Changing a nanobody against a PIN domain-containing protein

The target, a PIN domain-containing protein: MLLVLDASVVTKWFKKEKFTDAALKIREEFRKGEHELIVPDLVLYEISNAMRYDESFTPEMIKDSQDSLMDMEMEIVTPTREILKNSVDIAEEREITIYDASYMALAELIEATLITADGKLFEEIKDMSFVQFISEFNDK

The starting nanobody, numbered sequentially rather than by an antibody scheme: EVQLVESGGGQVETGGSLRLSCQASGSTDLISFVAWFRQRPGKEREFVATIFHFIDLATYGSSVKGRFTISRDNAKSTVYLQMNSLKPEDTAVYYCYANALDGNSWGQGTQVTVSS

Folding the sequences together gives this model.
Amino acid sequence: MLLVLDASVVTKWFKKEKFTDAALKIREEFRKGEHELIVPDLVLYEISNAMRYDESFTPEMIKDSQDSLMDMEMEIVTPTREILKNSVDIAEEREITIYDASYMALAELIEATLITADGKLFEEIKDMSFVQFISEFNDK
Amino acid sequence: EVQLVESGGGQVETGGSLRLSCQASGSTDLISFVAWFRQRPGKEREFVATIFHFIDLATYGSSVKGRFTISRDNAKSTVYLQMNSLKPEDTAVYYCYANALDGNSWGQGTQVTVSS
């Protein structure tokens, strides 16, 4: 399947949290070639910042985690005019940030499924046909 | 919570090798990563190495990179620190540390002494 993951999912590869087992299953399925993973380059900054707020992560750990994400060979997408402009429309309609809307704009453009583990965000976007909450995706 | 027990410390000559073990028990399924720290006499604890529980990623402090290797065996709930090319300045008490969802844990420490 063609998947877009947001930072709420990718973060769980590095920290034991609610839904970490589901997030790790997606990662393993990608390593087996069962999924294609595409992410905005924004996700790299979001993950780095999340780790920085956890005092248990040393700067060295954060840098090596960045290398690990880059080495996974996920397709990392820079913004296009179309993604950016559609992000504005989604953010306005849903009253969410441009940062969050960029994940939906990317997923919609490439006809991918967006997987999120962010319950608050999901409440704003759950009626979009291409969005799934992580628990519902892995229960199949 | 997680309990940690270190072993494998001892005395070794300069240039020698030791392998430390850190065995975890309790809520080991809640661990995010395991790290080794060391405390030299009269100094504060310093970072040595970390290994993530779920992914094959390890990180090393600059003073040990290239000489030490951290690894894990999740079936045995054990993390290892292989210490090669040991120097007198590696003499310290080595502590195992676990970052986990239900709290962070330290082991009791194991002494490593490297003689000239």
């Amino acid at each position: 399947m063609l998947l877009v993951l947001d930072a709420s999912v990718v973060t769980k590869w590095f920290k034991k949290e609610k839904f970490t087992d589901a997030a790790l299953k997606i990662r393993e399925e990608f390593r087996k070639g069962e999924h294609e993973l595409i992410v905005p380059d924004l996700v790299l900054y979001e993950i780095s910042n999340a780790m920085r707020y956890d005092e248990s992560f040393t700067p060295e750990m954060i840098k090596d985690s960045q290398d690990s994400l880059m080495d996974m060979e996920m397709e990392i997408v820079t913004p296009t005019r179309e993604i950016l402009k559609n992000s504005v429309d989604i953010a306005e309609e849903r009253e969410i940030t441009i940062y969050d809307a960029s994940y939906m704009a990317l997923a919609e453009l490439i006809e991918a499924t967006l997987i999120t583990a962010d319950g608050k965000l999901f409440e704003e976007i759950k009626d979009m046909s291409f969005v799934q909450f992580i628990s519902e995706f892995n229960d199949k | 919570e997680v309990q940690l027990v270190e072993s494998g410390g001892g005395q070794v000559e300069t240039g020698g090798s030791l392998r430390l073990s850190c065995q975890a028990s309790g809520s080991t399924d809640l661990i995010s990563f395991v790290a080794w720290f060391r405390q030299r006499p009269g100094k504060e604890r310093e970072f040595v190495a970390t290994i993530f529980h779920f992914i094959d990623l390890a990180t090393y402090g600059s003073s040990v990179k290239g000489r030490f290797t951290i690894s894990r065996d999740n079936a045995k709930s054990t993390v290892y620190l292989q210490m090669n090319s040991l120097k007198p300045e590696d003499t310290a008490v080595y502590y195992c540390y676990a970052n986990a969802l239900d709290g962070n844990s330290w082991g009791q420490g194991t002494q490593v002494t490297v003689s000239s």

All structures and changes in binding described here were predicted, not measured.

The first step, p.Ile55Trp in the binder's CDR2 loop, was predicted to be strongly deleterious. Ile55 had packed against target Phe14, whereas the tryptophan variant could not be placed reliably on the target. Its large, rigid indole ring may have lacked room. The starting design remained the current lead.

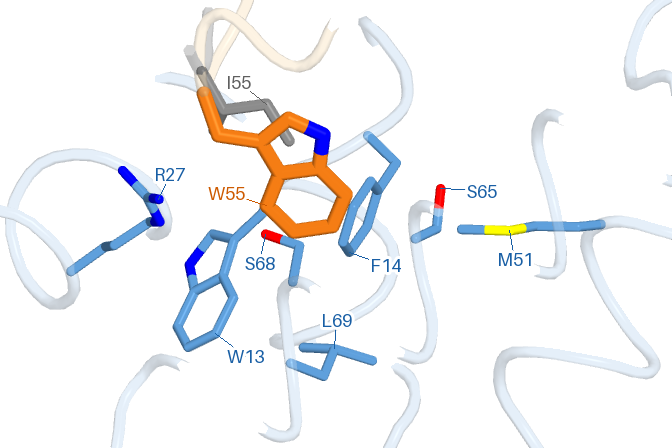
p.Ile55Trp overlaid on the earlier pose near target Trp13, Phe14 and Arg27, with the old side chain gray, the new one orange and target residues blue. Each close-up shows one of several predicted models, with close polar atoms joined by dashes; some don't hold up in repeat predictions, and the text doesn't count them.

Next, p.Leu57Lys, also in CDR2, was expected to give a much weaker binder and was dropped. Leu57 had rested against the target helix carrying Asp64, Ser65 and Ser68. Lysine might seem a natural partner for the aspartate, but no dependable arrangement emerged to support a salt bridge.

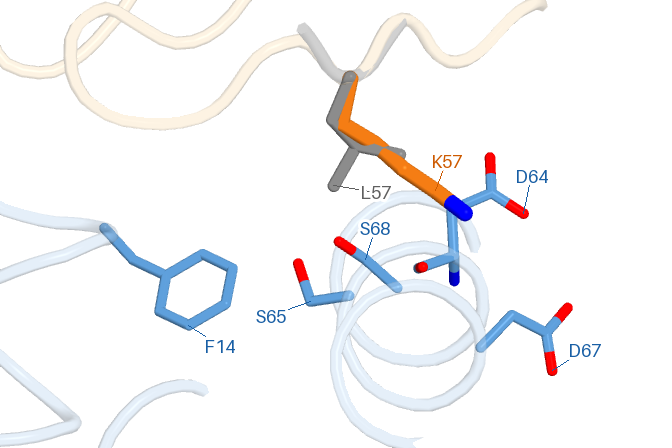
p.Leu57Lys overlaid on the earlier pose near target Asp64, Ser65 and Ser68.

At the same position, p.Leu57His was predicted to weaken binding greatly and was discarded. Histidine offered a flat, polar ring in place of a branched hydrocarbon, and the model became unsure how the proteins met. Leucine's fit against the helix may have mattered more than potential hydrogen bonds.

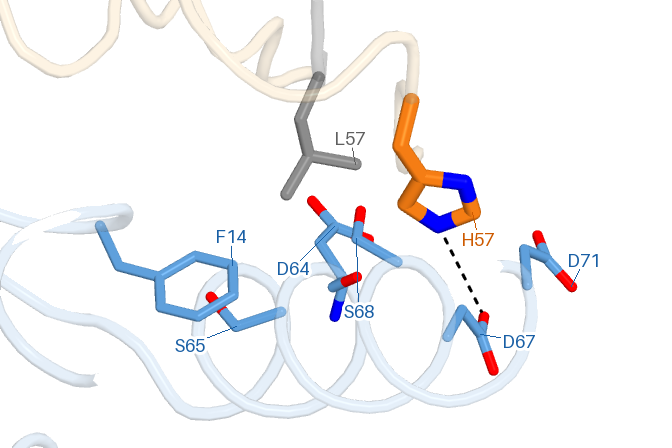
p.Leu57His with target Asp64, Ser65 and Ser68.

The CDR2 change p.Thr50Ile made the design far less likely to bind, by the model, so threonine stayed. Thr50 had packed against target Met61; with isoleucine, the binding mode was uncertain. Although a methionine neighbor would normally suit a hydrophobic residue, the extra bulk or lost hydroxyl may have been costly.

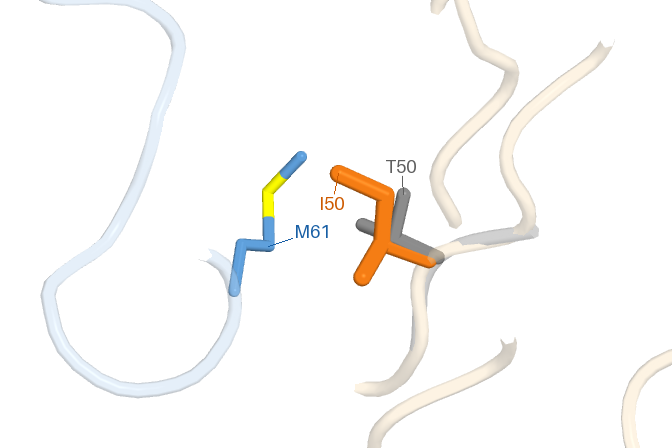
p.Thr50Ile overlaid on the earlier pose beside target Met61.

Back at binder position 57, p.Leu57Gln was predicted to be highly deleterious and was rejected. Glutamine is uncharged and flexible, yet no convincing complex replaced the one in which leucine met target Asp64, Ser65 and Ser68. Charge alone therefore seemed unable to explain this position's sensitivity.

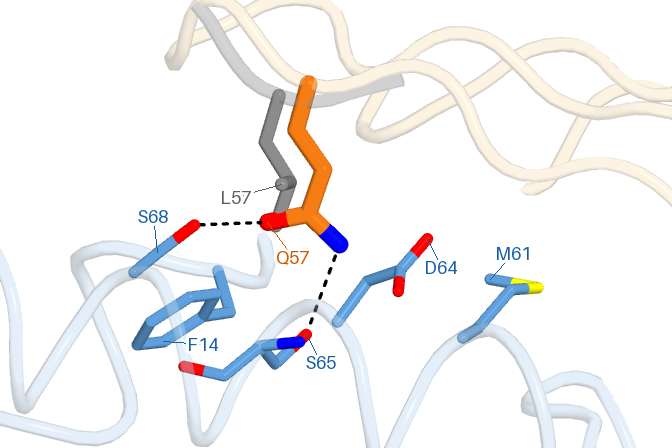
p.Leu57Gln with target Met61, Asp64, Ser65 and Ser68.

With p.Leu57Tyr, the design was expected to be a far weaker binder, and the current lead stood. The larger aromatic side chain also left the docking unresolved. Together, these substitutions suggested that this stretch of target helix preferred a compact, nonpolar partner, despite its own polar side chains.

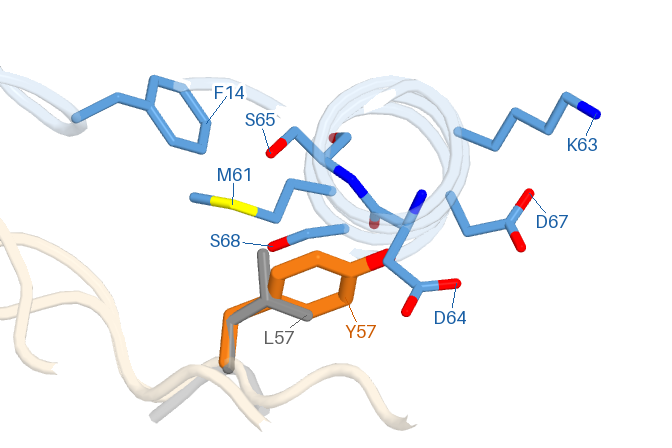
p.Leu57Tyr overlaid on the earlier pose near target Asp64, Ser65, Asp67 and Ser68.

The CDR2 change p.Phe54Ser was predicted to weaken binding and was not kept. Phe54 had lain against target Lys16, Thr20 and Leu24, and the serine variant had no trustworthy placement. A small hydroxyl side chain probably could not cover the nonpolar surface that these residues present.

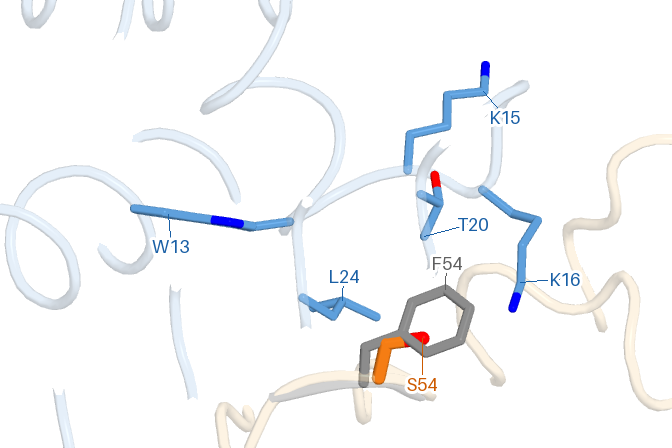
p.Phe54Ser with target Lys16, Thr20 and Leu24.

Then p.Phe54Leu was predicted to be strongly beneficial, and it became the current lead. Leucine retained the contacts with target Lys16, Thr20 and Leu24 and also reached Trp13 and Lys15. Binder Ile55 gained packing on target Trp13, although binder Tyr97 lost its hydrogen bond to target Ser56. A smaller, branched hydrophobe apparently settled into this site better than a flat ring.

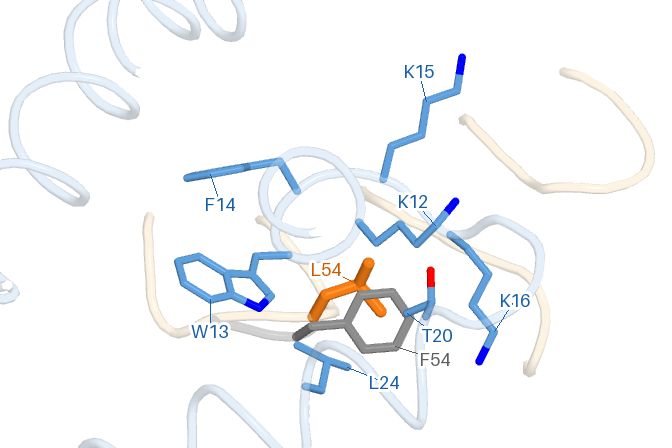
p.Phe54Leu with target Trp13, Lys15, Lys16, Thr20 and Leu24.

On that background, p.Ile55Leu was expected to make a much weaker binder and was set aside. Ile55 had by then been packing against target Trp13, Phe14 and Arg27, but leucine yielded no reliable complex. Because the residues are isomers, shape was the likely issue: isoleucine branches closer to the backbone.

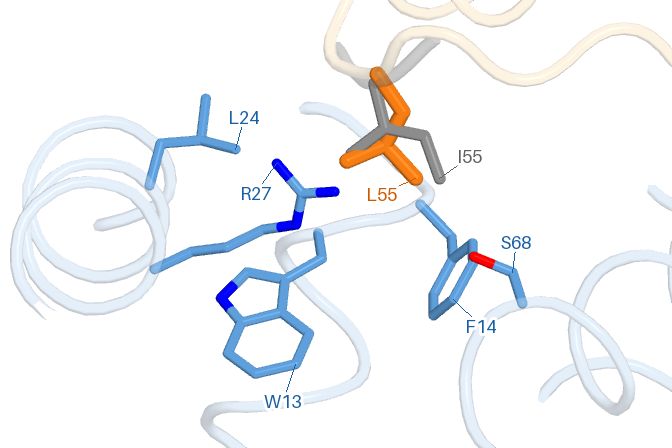
p.Ile55Leu with target Trp13, Phe14 and Arg27.

The change p.Leu54Trp left the design less likely to bind, by the model, so leucine stayed. Tryptophan held on to target Leu24 but gave up Trp13, Lys15, Lys16 and Thr20. Binder Ile55 also lost target Trp13, while binder Leu57 gained packing on target Ser65. The indole was probably too bulky to sit where leucine had.

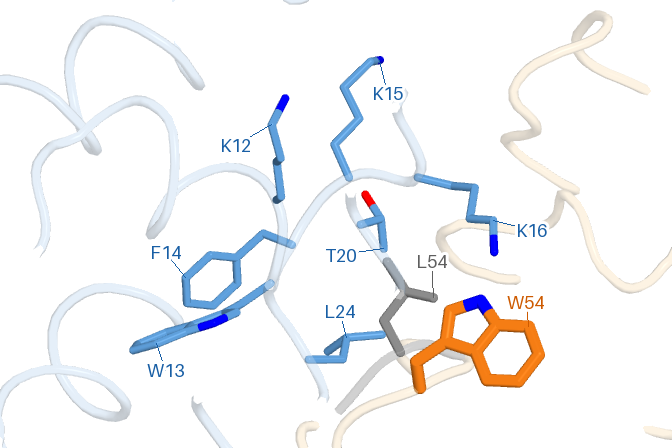
p.Leu54Trp with target Trp13, Lys15, Lys16, Thr20 and Leu24.

Further along CDR2, p.Ala58Lys was predicted to strengthen binding and joined Leu54 in the current lead. Both alanine and lysine only grazed target Asp64, so the contacts did not explain the gain. A longer-range attraction to the acidic helix was possible, but remained conjecture.

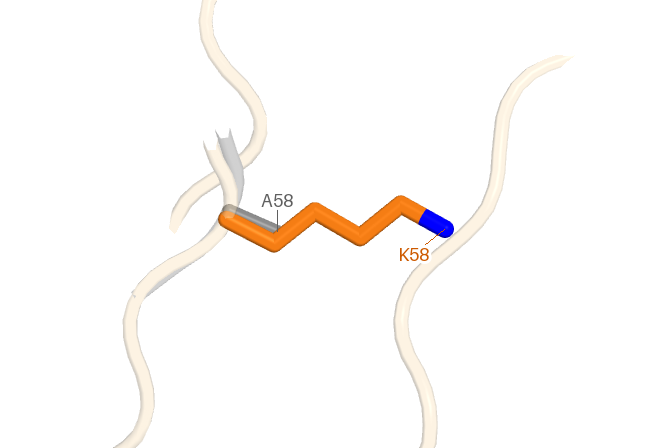
p.Ala58Lys, with no target residue close enough to draw.

In the same loop, p.Phe52Leu was predicted to be severely deleterious and was dropped. Binder Phe52 had spanned target Phe14, Phe57 and Met61, whereas leucine reached only Phe14. Binder Leu101 also lost its packing on target Lys16. This hydrophobic patch seemed to need the breadth of an aromatic ring.

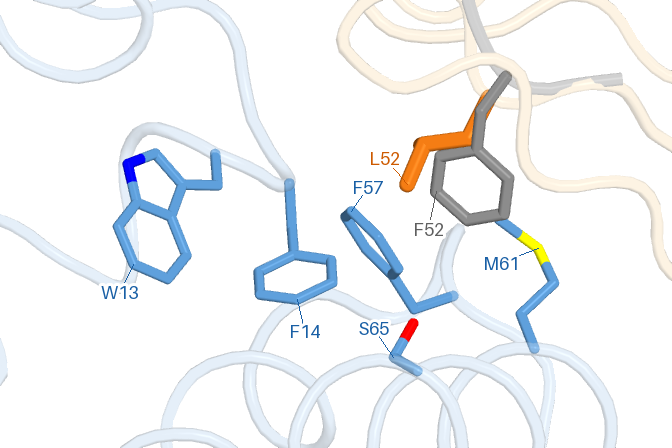
p.Phe52Leu with target Phe14, Phe57 and Met61.

In CDR3, p.Asn99Phe was predicted to be neutral, leaving the current lead unchanged. Asparagine's hydrogen bond to target Ser56 gave way to ring packing against target Lys15, Asp54, Ser56 and Phe57. Binder Tyr97 regained its hydrogen bond to target Ser56, while binder Leu101 lost contact with target Lys16. The gains and losses may have roughly canceled.

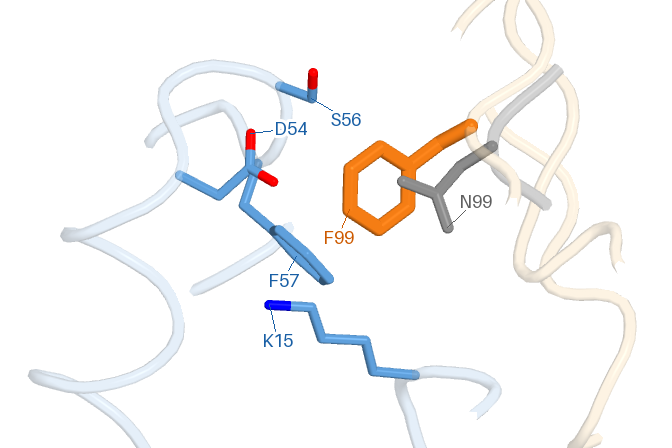
p.Asn99Phe with target Lys15, Asp54, Ser56 and Phe57.

The CDR2 change p.His53Phe was expected to give a stronger binder and entered the current lead alongside Leu54 and Lys58. Neither histidine nor phenylalanine touched the target consistently, so direct contacts offered no explanation. Phenylalanine might have helped shape the loop between binder Phe52 and Leu54.

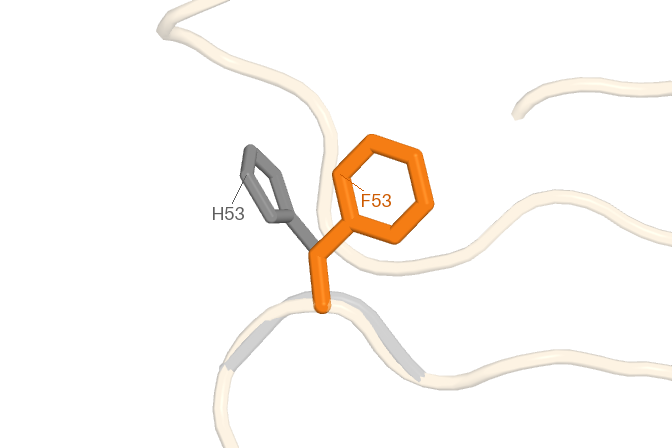
p.His53Phe, with no target residue close enough to draw.

Returning to CDR3, p.Asn99Met was predicted to weaken binding sharply and was rejected. Methionine traded the hydrogen bond to target Ser56 for packing against target Lys15, Ser56 and Phe57, and binder Leu101 lost target Lys16. Phenylalanine had incurred the same losses, but had also reached target Asp54 and restored the binder's Tyr97 hydrogen bond. Methionine perhaps offered too little compensation.

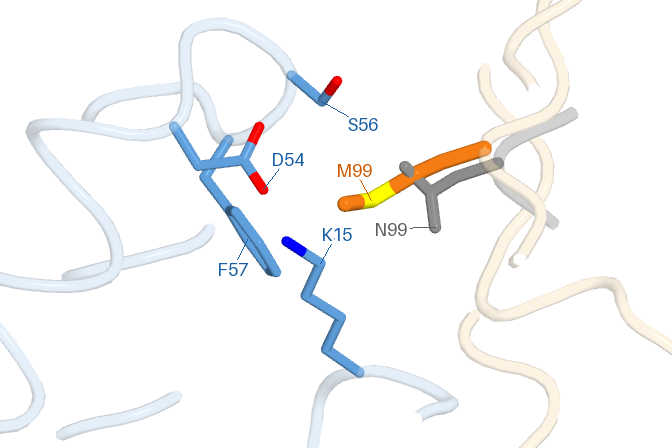
p.Asn99Met with target Lys15, Asp54, Ser56 and Phe57.

With p.Phe52Trp, the design was about as likely to bind, by the model, and phenylalanine was retained. Tryptophan preserved packing on target Phe14, Phe57 and Met61 and added Met51. However, binder Phe47, Leu57 and Tyr97 lost their packing on target Met61, Ser68 and Ser56, respectively. The patch seemed to accept a larger aromatic, at some cost elsewhere.

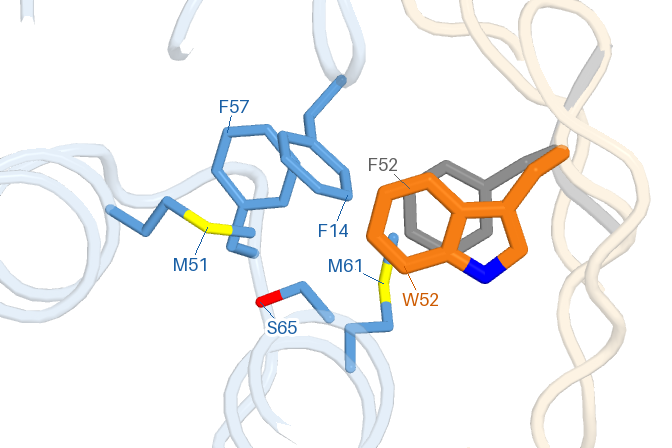
p.Phe52Trp with target Phe14, Met51, Phe57 and Met61.

The change p.Leu54Asn was expected to produce a far weaker binder and was not adopted. Asparagine hydrogen-bonded to the backbone of target Lys12 and still touched Leu24, but lost Trp13, Lys15, Lys16 and Thr20. Binder Leu101 lost target Lys16 as well. Since asparagine is close to leucine in size, this suggested that the site needed nonpolar character as well as fit.

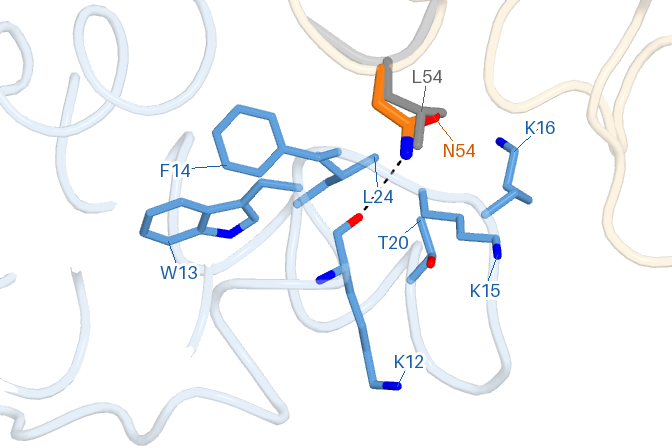
p.Leu54Asn with target Lys12, Trp13, Lys15, Lys16, Thr20 and Leu24.

The best design overall carried p.His53Phe + p.Phe54Leu + p.Ala58Lys. It was predicted to bind much more strongly than the starting nanobody, with a confidently modelled interface.

Its sequence: EVQLVESGGGQVETGGSLRLSCQASGSTDLISFVAWFRQRPGKEREFVATIFFLIDLKTYGSSVKGRFTISRDNAKSTVYLQMNSLKPEDTAVYYCYANALDGNSWGQGTQVTVSS

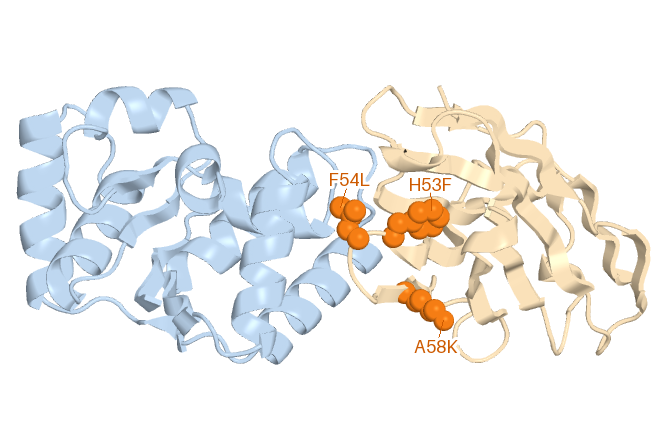
The final complex, with the target pale blue, the binder pale orange and the side chains that differ from the start shown as orange spheres.

The predictions favored a closely fitted, hydrophobic CDR2. Binder position 52 needed an aromatic ring across target Phe14, Phe57 and Met61. Position 54 did best with leucine against target Trp13, Lys15, Lys16, Thr20 and Leu24. Position 55 preferred isoleucine beside target Trp13, Phe14 and Arg27, position 57 leucine against target Asp64 and Ser68, and position 50 threonine against target Met61. Binder Phe53 and Lys58 were also favored, without a clear explanation from contacts.

Around this core, binder Asn99 hydrogen-bonded to target Ser56, though phenylalanine served about equally well. Other contacts were never tested by substitution: binder Asp29 and Ser32 hydrogen-bonded to target Lys16, binder Thr59 hydrogen-bonded to target Asp64, and binder Phe33, Phe37 and Phe47 together covered the target's Ser56 to Thr58 loop and the adjoining helix.

The predictions argued against polar residues at binder positions 54 and 57, tryptophan at 54 or 55, and methionine at 99. They also disfavored seemingly mild swaps to isoleucine at 50 or leucine at 52 or 55, suggesting that this target rewards the shape of a side chain as well as its hydrophobicity.